The target is the Htaa protein from Actinomycetes.

Target sequence: MYRQYSFPRGGFGSAVTASLAPVNPVKRLLLGSGRISDALRGELAAEGIVFAEEGLAGSVRYRDYRDHRMNLGNEIEGTAGAIVLTAGRLVVWISRGPHRGKHIDVPLSDGRPAGIDVRAELGRVVFGYDPGRFHPDRSGRVEVHLKTPSAPELAQRLG

Starting binder sequence: DEIEEEMEGLSPEERALVLYVSGLYQEITQYIAREYGFDGAESFLDDVDRESDKYPDDATSAISLALLLRLLRKRGIID

Modelled complex:
Amino acid sequence: MYRQYSFPRGGFGSAVTASLAPVNPVKRLLLGSGRISDALRGELAAEGIVFAEEGLAGSVRYRDYRDHRMNLGNEIEGTAGAIVLTAGRLVVWISRGPHRGKHIDVPLSDGRPAGIDVRAELGRVVFGYDPGRFHPDRSGRVEVHLKTPSAPELAQRLG
Amino acid sequence: DEIEEEMEGLSPEERALVLYVSGLYQEITQYIAREYGFDGAESFLDDVDRESDKYPDDATSAISLALLLRLLRKRGIID
């Protein structure tokens, strides 16, 4: 007998996966889609997705940020983004700004993202880091804020 | 480039408009952050998110521009 493997919809806790509702056209114009590329989706799906949400409204905050090309100082940029968690890594995507794309891609150590602070703030999950830990020629602080009803559980699981 | 995936199916004119409007939106966000701090800028971004939900079948750059101007007036940034 031939056995087929399938994932249940909503396959873990509070996580909402595979929501494919179209991004509002105004939001897409201003913030981008917040959807990961098809190539990245295939790569992460092959790893086994534990949690995924796409099309999330949010922002990136820079505090005293500097690298060899730019000095952003204290700036904020609106963007849509996505959060994907596999057994092995945390991926955070942003659609706009100088560091758009796969903005965060870090391994999990004991279930925690290496070098990334995770907290919840009033309906937002916040991923913060020192960019110098990842790129020695960078300094300051970067935070990605993404609106999601999953923020408390993400902060509890990853924080 | 990941922004190219966002632009798929758009004419060259539509691509230029998206980049222009997105650029203006970021400039306004920065202005608000300078005047009202990061929390003020987040409130503006939330207002835009909420106002955009009122136009789910939105189509034209005129509607998008009118939405932005309305939000700026609600925040007291312009008359």

All structures and outcomes described here are predictions from a model, and none has been checked by experiment.

The substitution Phe38→His, in helix 3 of the binder, gives a variant that is inferior by the score to the starting design, which serves as the initial reference. Phe38 lies against a patch formed by target Arg61, Arg63, Asn74, Glu75 and Ile76. The histidine variant cannot be placed reliably on the target, so its contacts are unknown. A smaller, more polar ring probably covers the nonpolar parts of this patch less well.

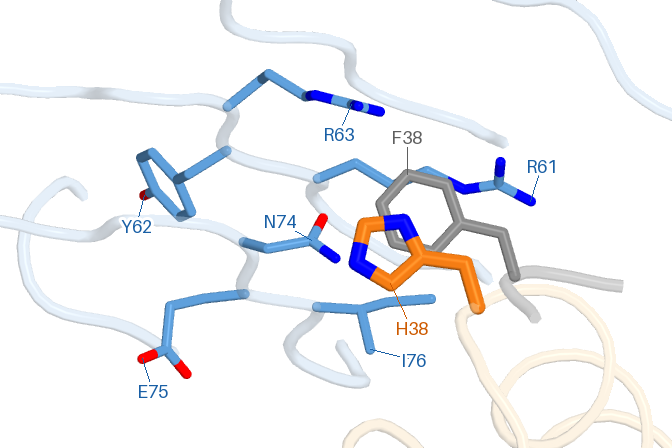
Phe38→His near target Arg61, Arg63 and Ile76, with the old side chain in gray, the new one in orange and target residues in blue. Here and below, any dashes link polar atoms that lie close in one sampled model; the text counts only contacts that most of the models share.

Asp49→Phe, further along helix 3, leaves the score essentially unchanged. The aspartate forms salt bridges with target Lys27 and Lys147, whereas the phenylalanine rests against target Leu31 and Ala57. Nonpolar contact may make up for the lost charge pairing. A variant that only matches the reference does not replace it, so Asp49 stays.

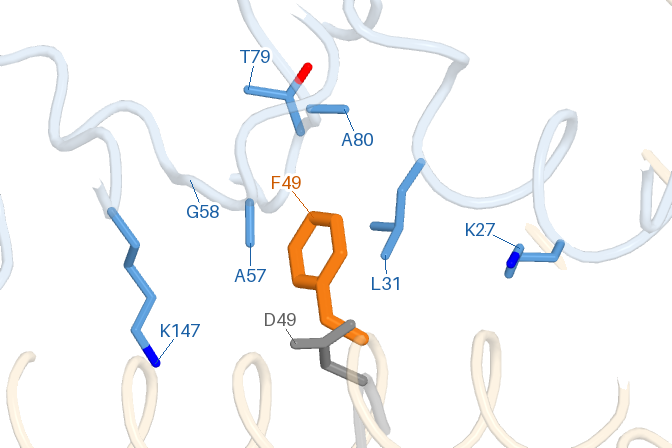
Asp49→Phe with target Lys27, Leu31, Ala57 and Lys147.

The Phe38→Glu variant is inferior by the score and is set aside. The aromatic ring over target Arg61, Arg63 and Ile76 is gone, and no dependable binding geometry is predicted. Although a carboxylate could in principle pair with the arginines, this result and the histidine result together suggest that the patch prefers a broad hydrophobic face.

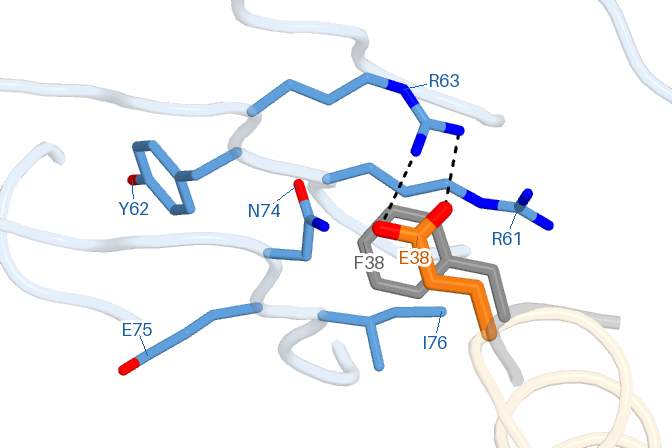
Phe38→Glu with target Arg61, Arg63, Glu75 and Ile76.

With Asp53→Glu, in helix 3, the design is level with the reference. Either acid forms a salt bridge with target Lys27, whose flexible side chain presumably accommodates the extra methylene group. The pairing of binder Asp1 with target Arg100 disappears without evident cost.

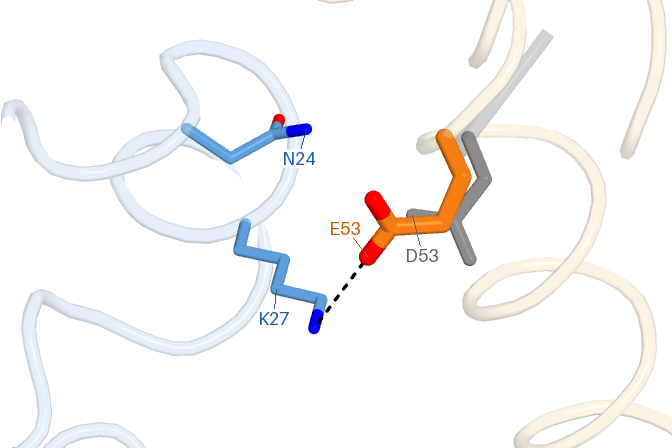
Asp53→Glu beside target Asn24 and Lys27.

Asp46→Lys, a charge reversal in helix 3, is inferior by the score. Asp46 pairs with target Lys147 in the reference, while the variant's position on the target is too uncertain for contacts to be assigned. The likely explanation is that a salt bridge gives way to repulsion from target Lys147 and nearby Arg124. The aspartate is retained.

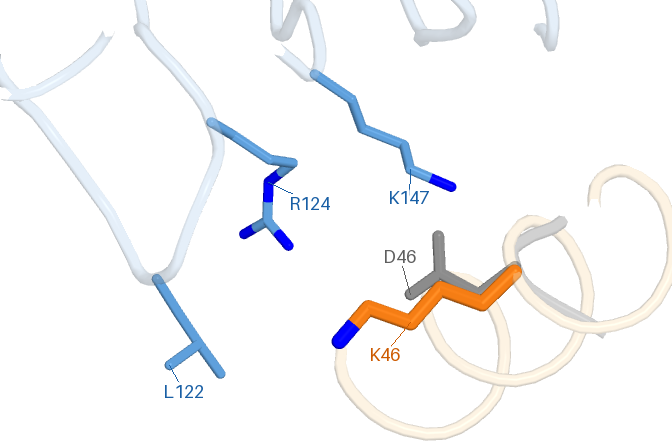
Asp46→Lys, overlaid on the reference pose, with target Leu122, Arg124 and Lys147.

In helix 1, Glu6→Gln makes no appreciable difference to the score. The glutamate sits against target Gly32 and Ser33 and hydrogen-bonds to Ser33 and Ser95. The neutral amide instead lies along target Arg28, hydrogen-bonding to its backbone and to Arg96. Binder Glu2 meanwhile picks up contacts with target Ser33 and Ser95, which may offset those given up.

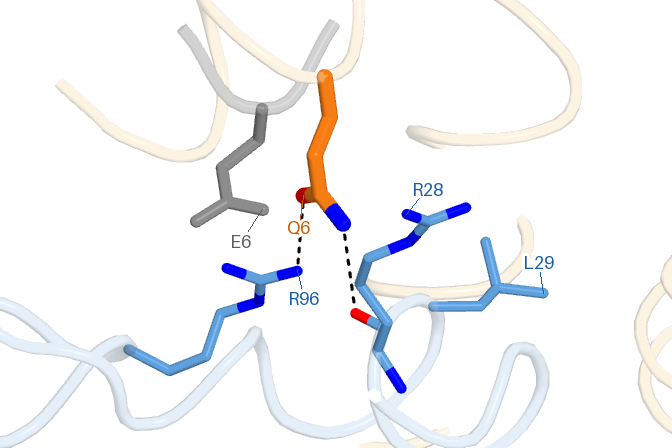
Glu6→Gln, with the earlier binder overlaid on the variant's pose, near target Arg28, Leu29 and Arg96.

Ala33→Gln, in helix 2, is equivalent to the reference by the score. The alanine only grazes target Ile76, and the longer glutamine makes fuller contact with it. Because binder Phe38, Ala41 and Leu45 already surround that isoleucine, further coverage may have little to add.

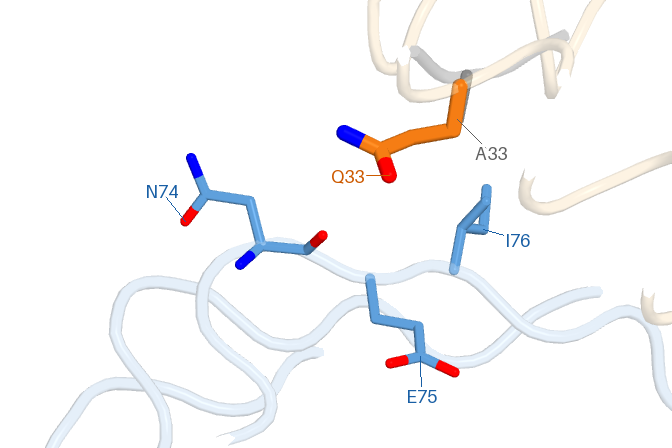
Ala33→Gln with target Asn74, Glu75 and Ile76.

The helix 1 substitution Glu5→Met is neutral by the score. Methionine keeps the glutamate's contact with target Ser37 and extends to Ile36. The added nonpolar contact brings no net advantage, and the starting design remains the reference.

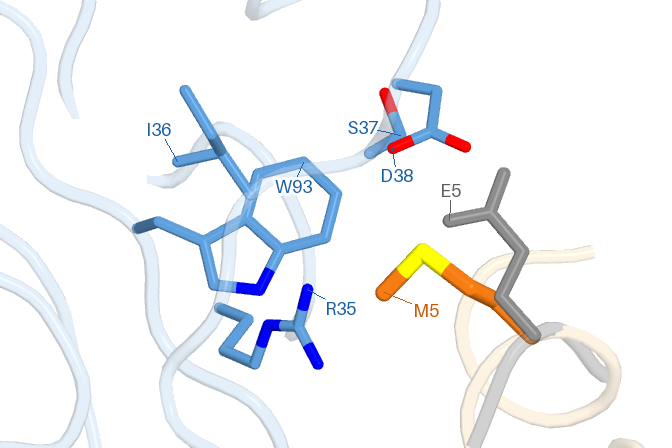
Glu5→Met with target Ile36, Ser37 and Trp93.

Ile63→Asp, in helix 4, is far superior by the score and becomes the new reference. The isoleucine has no consistent contact with the target, and the aspartate only brushes target Val26. Elsewhere, binder Glu2 gains contacts with target Gly32, Ser33 and Ser95, while binder Glu6 loses its hydrogen bond to the Ser33 backbone. The local contacts do not explain so large an effect. Removing a possibly exposed hydrophobic group, or adding negative charge near a basic target surface, could contribute.

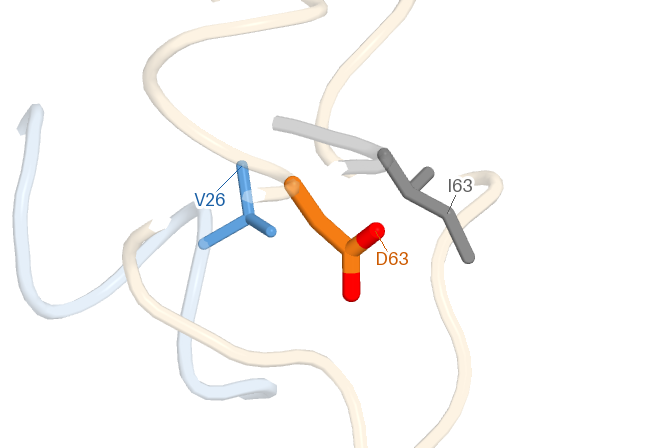
Ile63→Asp beside target Val26.

On this Asp63 background, Leu67→Ala in helix 4 is inferior by a wide margin and is not kept. The leucine makes only glancing contact with target Val26 and Leu30, and the alanine makes none that persists. So little direct contact is lost that an indirect cause seems likely: Leu67 may support the binder's core and hold the contacting helices in position.

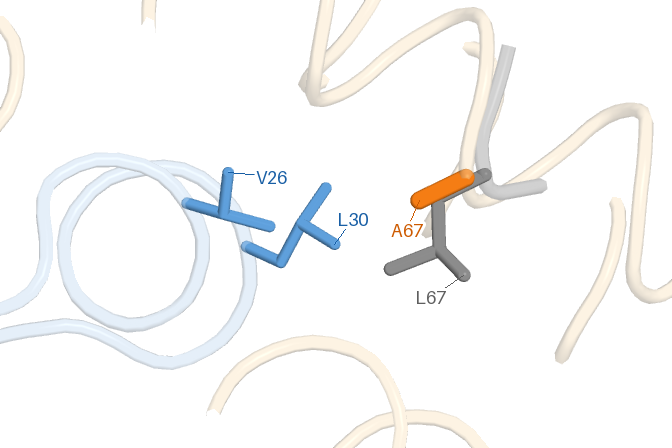
Leu67→Ala with target Val26 and Leu30.

Ser64→Met, also in helix 4, yields a variant that is inferior by the score. Serine contacts target Leu30, and methionine reaches Val26 and Leu29 as well. However, binder Val21 and Val48 lose their respective contacts with target Leu29 and Leu30, and binder Glu6 loses a salt bridge to target Arg28. The bulkier side chain may push its neighbours away from the target helix. Ser64 is retained.

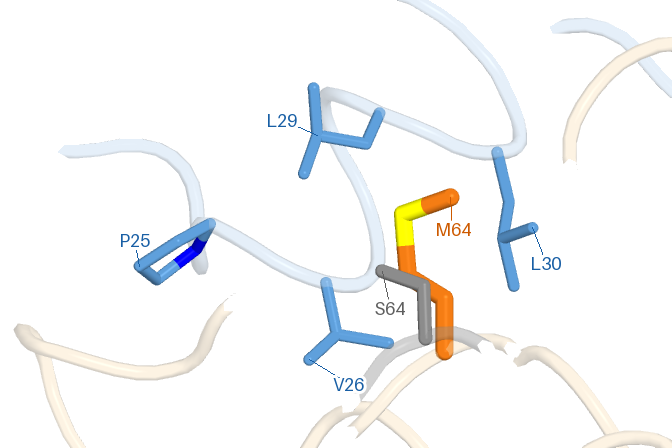
Ser64→Met with target Pro25, Val26, Leu29 and Leu30.

The Glu6→Met variant is superior by the score. In the current reference, Glu6 lies along target Arg28 and forms salt bridges with Arg28 and Arg96. Methionine gives up the charge pairing but stays against Arg28 and adds target Leu29, which binder Ile3 now also contacts. Further away, the backbone of binder Tyr55 gains a hydrogen bond to target Asn24, and binder Gln26 loses its bond to target Gly78. Since glutamine was neutral here, albeit on an earlier background, the benefit plausibly comes from hydrophobic contact more than from removing the charge. Met6 is carried forward with Asp63.

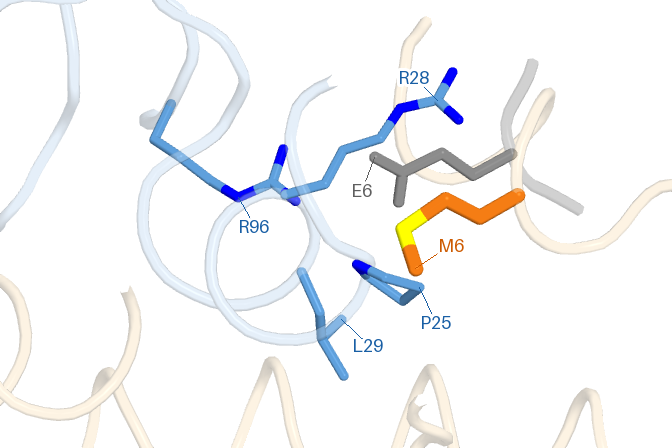
Glu6→Met with target Arg28, Leu29 and Arg96.

Ser64→Ala scores on a par with this new reference. The serine now only skims target Pro25, Val26, Leu29 and Leu30, whereas alanine settles against Val26 and Leu30. Taken with the methionine variant, this suggests that small size matters more at position 64 than the hydroxyl group does.

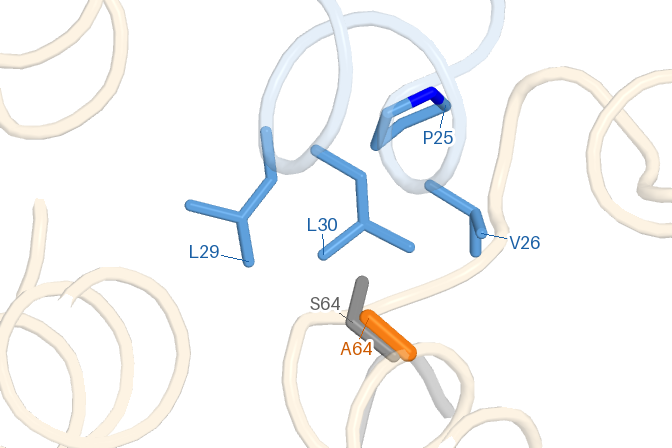
Ser64→Ala with target Pro25, Val26, Leu29 and Leu30.

Asp57→Tyr, in the loop between binder helices 3 and 4, leaves the score about where it was. The aspartate is only loosely associated with target Pro22, Asn24 and Pro25. Tyrosine lies across target Pro22, Val23 and Asn24 and hydrogen-bonds to the Pro22 backbone. These contacts bring no gain, perhaps because they are at the exposed edge of the site.

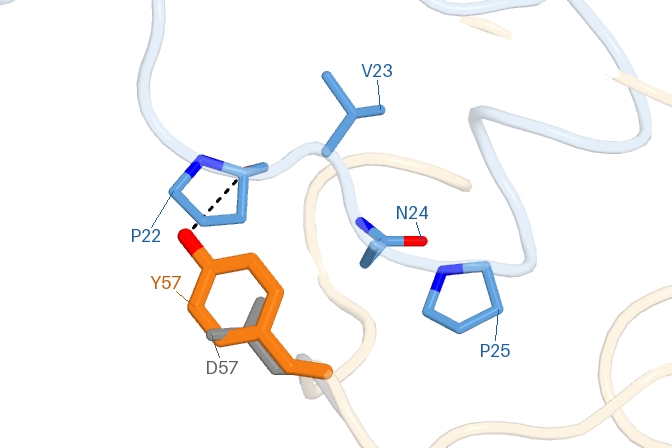
Asp57→Tyr with target Pro22, Val23, Asn24 and Pro25.

By the score, Asp49→Ser is comparable to the reference. The aspartate forms salt bridges with target Lys27 and Lys147 and contacts Leu31 and Ala57, while serine keeps only marginal contact with Lys27, Leu31 and Ala57. As with phenylalanine, the charge appears dispensable, possibly because binder Asp46 and Asp53 engage the same lysines.

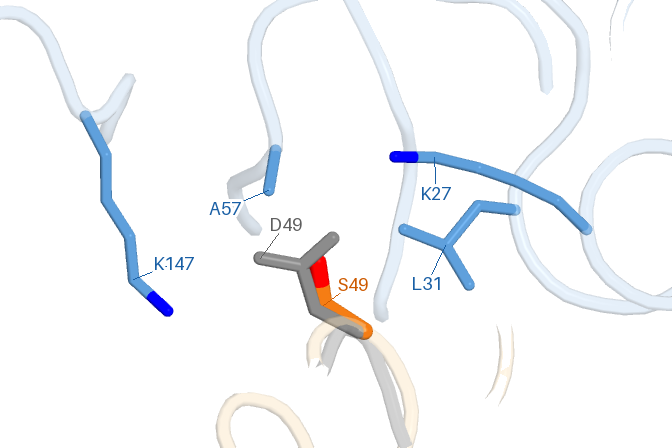
Asp49→Ser with target Lys27, Leu31, Ala57 and Lys147.

Gln26→His, in helix 2, gives a design that is superior by the score. The glutamine at this stage has only faint contact with target Glu77 and Gly78, whereas histidine hydrogen-bonds to Glu77. The rigid imidazole may present a donor to that carboxylate more effectively than a flexible amide. Other new contacts could share in the effect: binder Tyr25 hydrogen-bonds to the backbone of target Leu30, and binder Glu2 and Asp39 pair with target Arg28 and Arg61, respectively. His26 joins the reference.

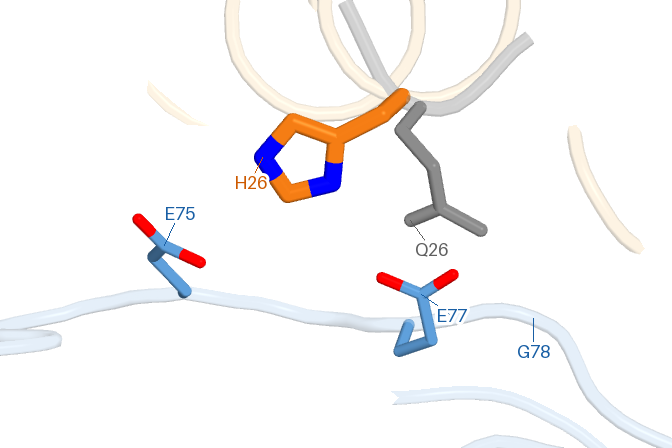
Gln26→His with target Glu75, Glu77 and Gly78.

Glu5→Asp has no clear effect on the score. Glu5 forms a salt bridge with target Arg28 in this reference, and the shorter aspartate scarcely reaches it. The bridge seems to matter little, perhaps because binder Glu2 also pairs with that arginine.

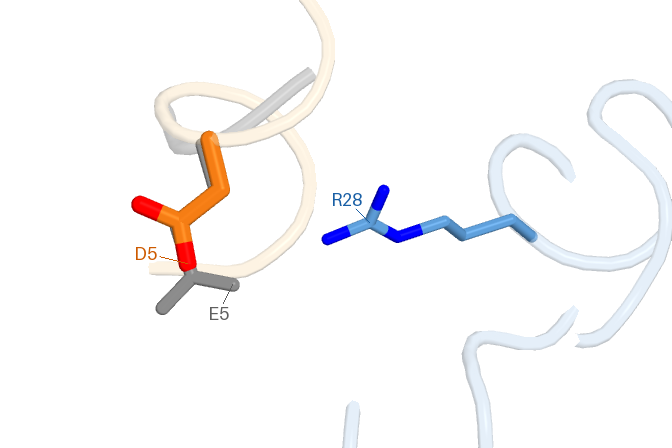
Glu5→Asp beside target Arg28.

The helix 2 variant Tyr25→Lys roughly ties with the reference. Tyrosine contacts target Leu30 and Arg96 and hydrogen-bonds to the Leu30 backbone. Lysine preserves the Leu30 interactions and trades Arg96 for a hydrogen bond to the target Gly78 backbone and a salt bridge with Glu77. The cost of desolvating its charge, or losses elsewhere such as binder Ile3 leaving target Leu29, may cancel these gains.

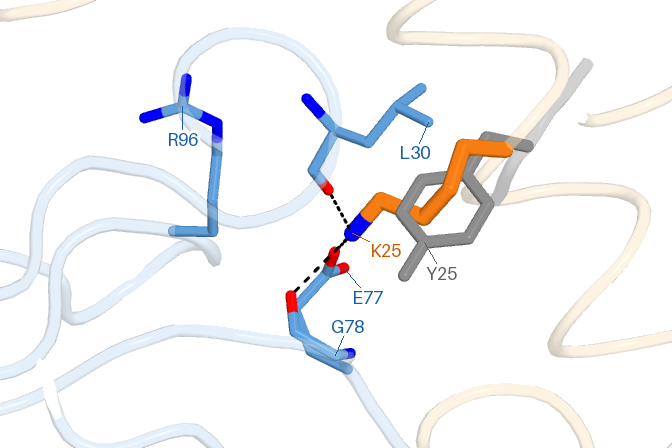
Tyr25→Lys with target Leu30, Glu77, Gly78 and Arg96.

Met6→Trp is neither superior nor inferior by the score. Like methionine, tryptophan lies against target Arg28 and Leu29, consistent with a general preference for a hydrophobic side chain here. Nearby contacts are rearranged: binder Glu4 gains a salt bridge with target Arg100, while binder Glu2 loses its bridge to Arg28 and Ile3 its contact with Leu29. Met6 is kept.

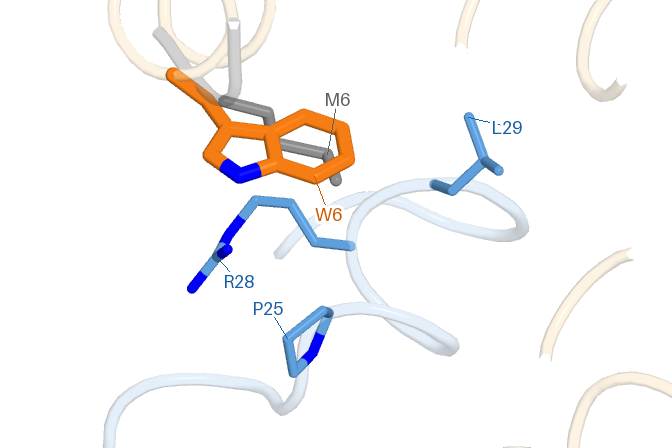
Met6→Trp with target Pro25, Arg28 and Leu29.

The best design of the series combines Glu6→Met, Gln26→His and Ile63→Asp. It is far superior to the starting design by the score, and its interface is predicted with confidence.

Final binder sequence: DEIEEMMEGLSPEERALVLYVSGLYHEITQYIAREYGFDGAESFLDDVDRESDKYPDDATSADSLALLLRLLRKRGIID

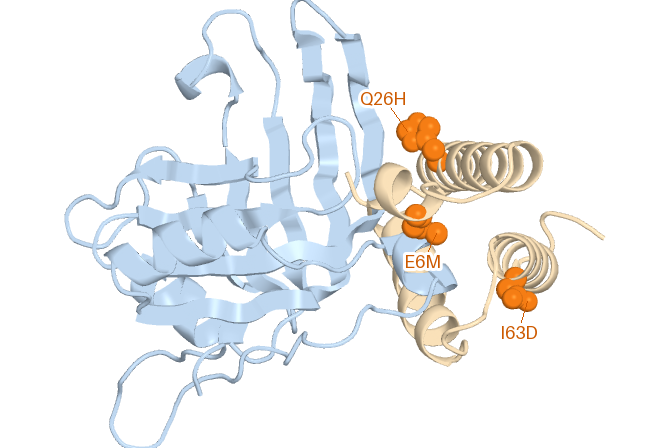
The final complex, with the target in pale blue, the binder in pale orange and the side chains of binder Met6, His26 and Asp63 as orange spheres.

The predictions favor a binder that covers two nonpolar areas of Htaa, the strand surface around Ile76 and the helix bearing Val26, Leu29 and Leu30. The strand surface is met by binder Phe38, supported by Thr29, Ala41 and Leu45, and phenylalanine is preferred there to histidine or glutamate. The target helix is met by binder Ile3, Val21, Tyr25, Val48 and Leu68, together with a hydrophobic residue, methionine or tryptophan, at position 6.

Among the polar positions, the predictions favor an acid at binder position 46, facing target Lys147, and a histidine at position 26 to hydrogen-bond with target Glu77. Binder Glu2, Asp39 and Glu42 also pair with target arginines, although no variant tests them. Position 49 tolerates loss of its charge, and positions 5, 25, 33, 53 and 57 accept the alternatives tried without benefit. In helix 4, aspartate is strongly preferred to isoleucine at position 63 and leucine to alanine at position 67, even though neither position makes much direct contact.

The changes to avoid are a polar replacement for Phe38, a positive charge at position 46, a bulky side chain at position 64 and truncation of Leu67. Extra contacts alone are a poor guide to predicted binding at this site, particularly when they come at the expense of existing ones.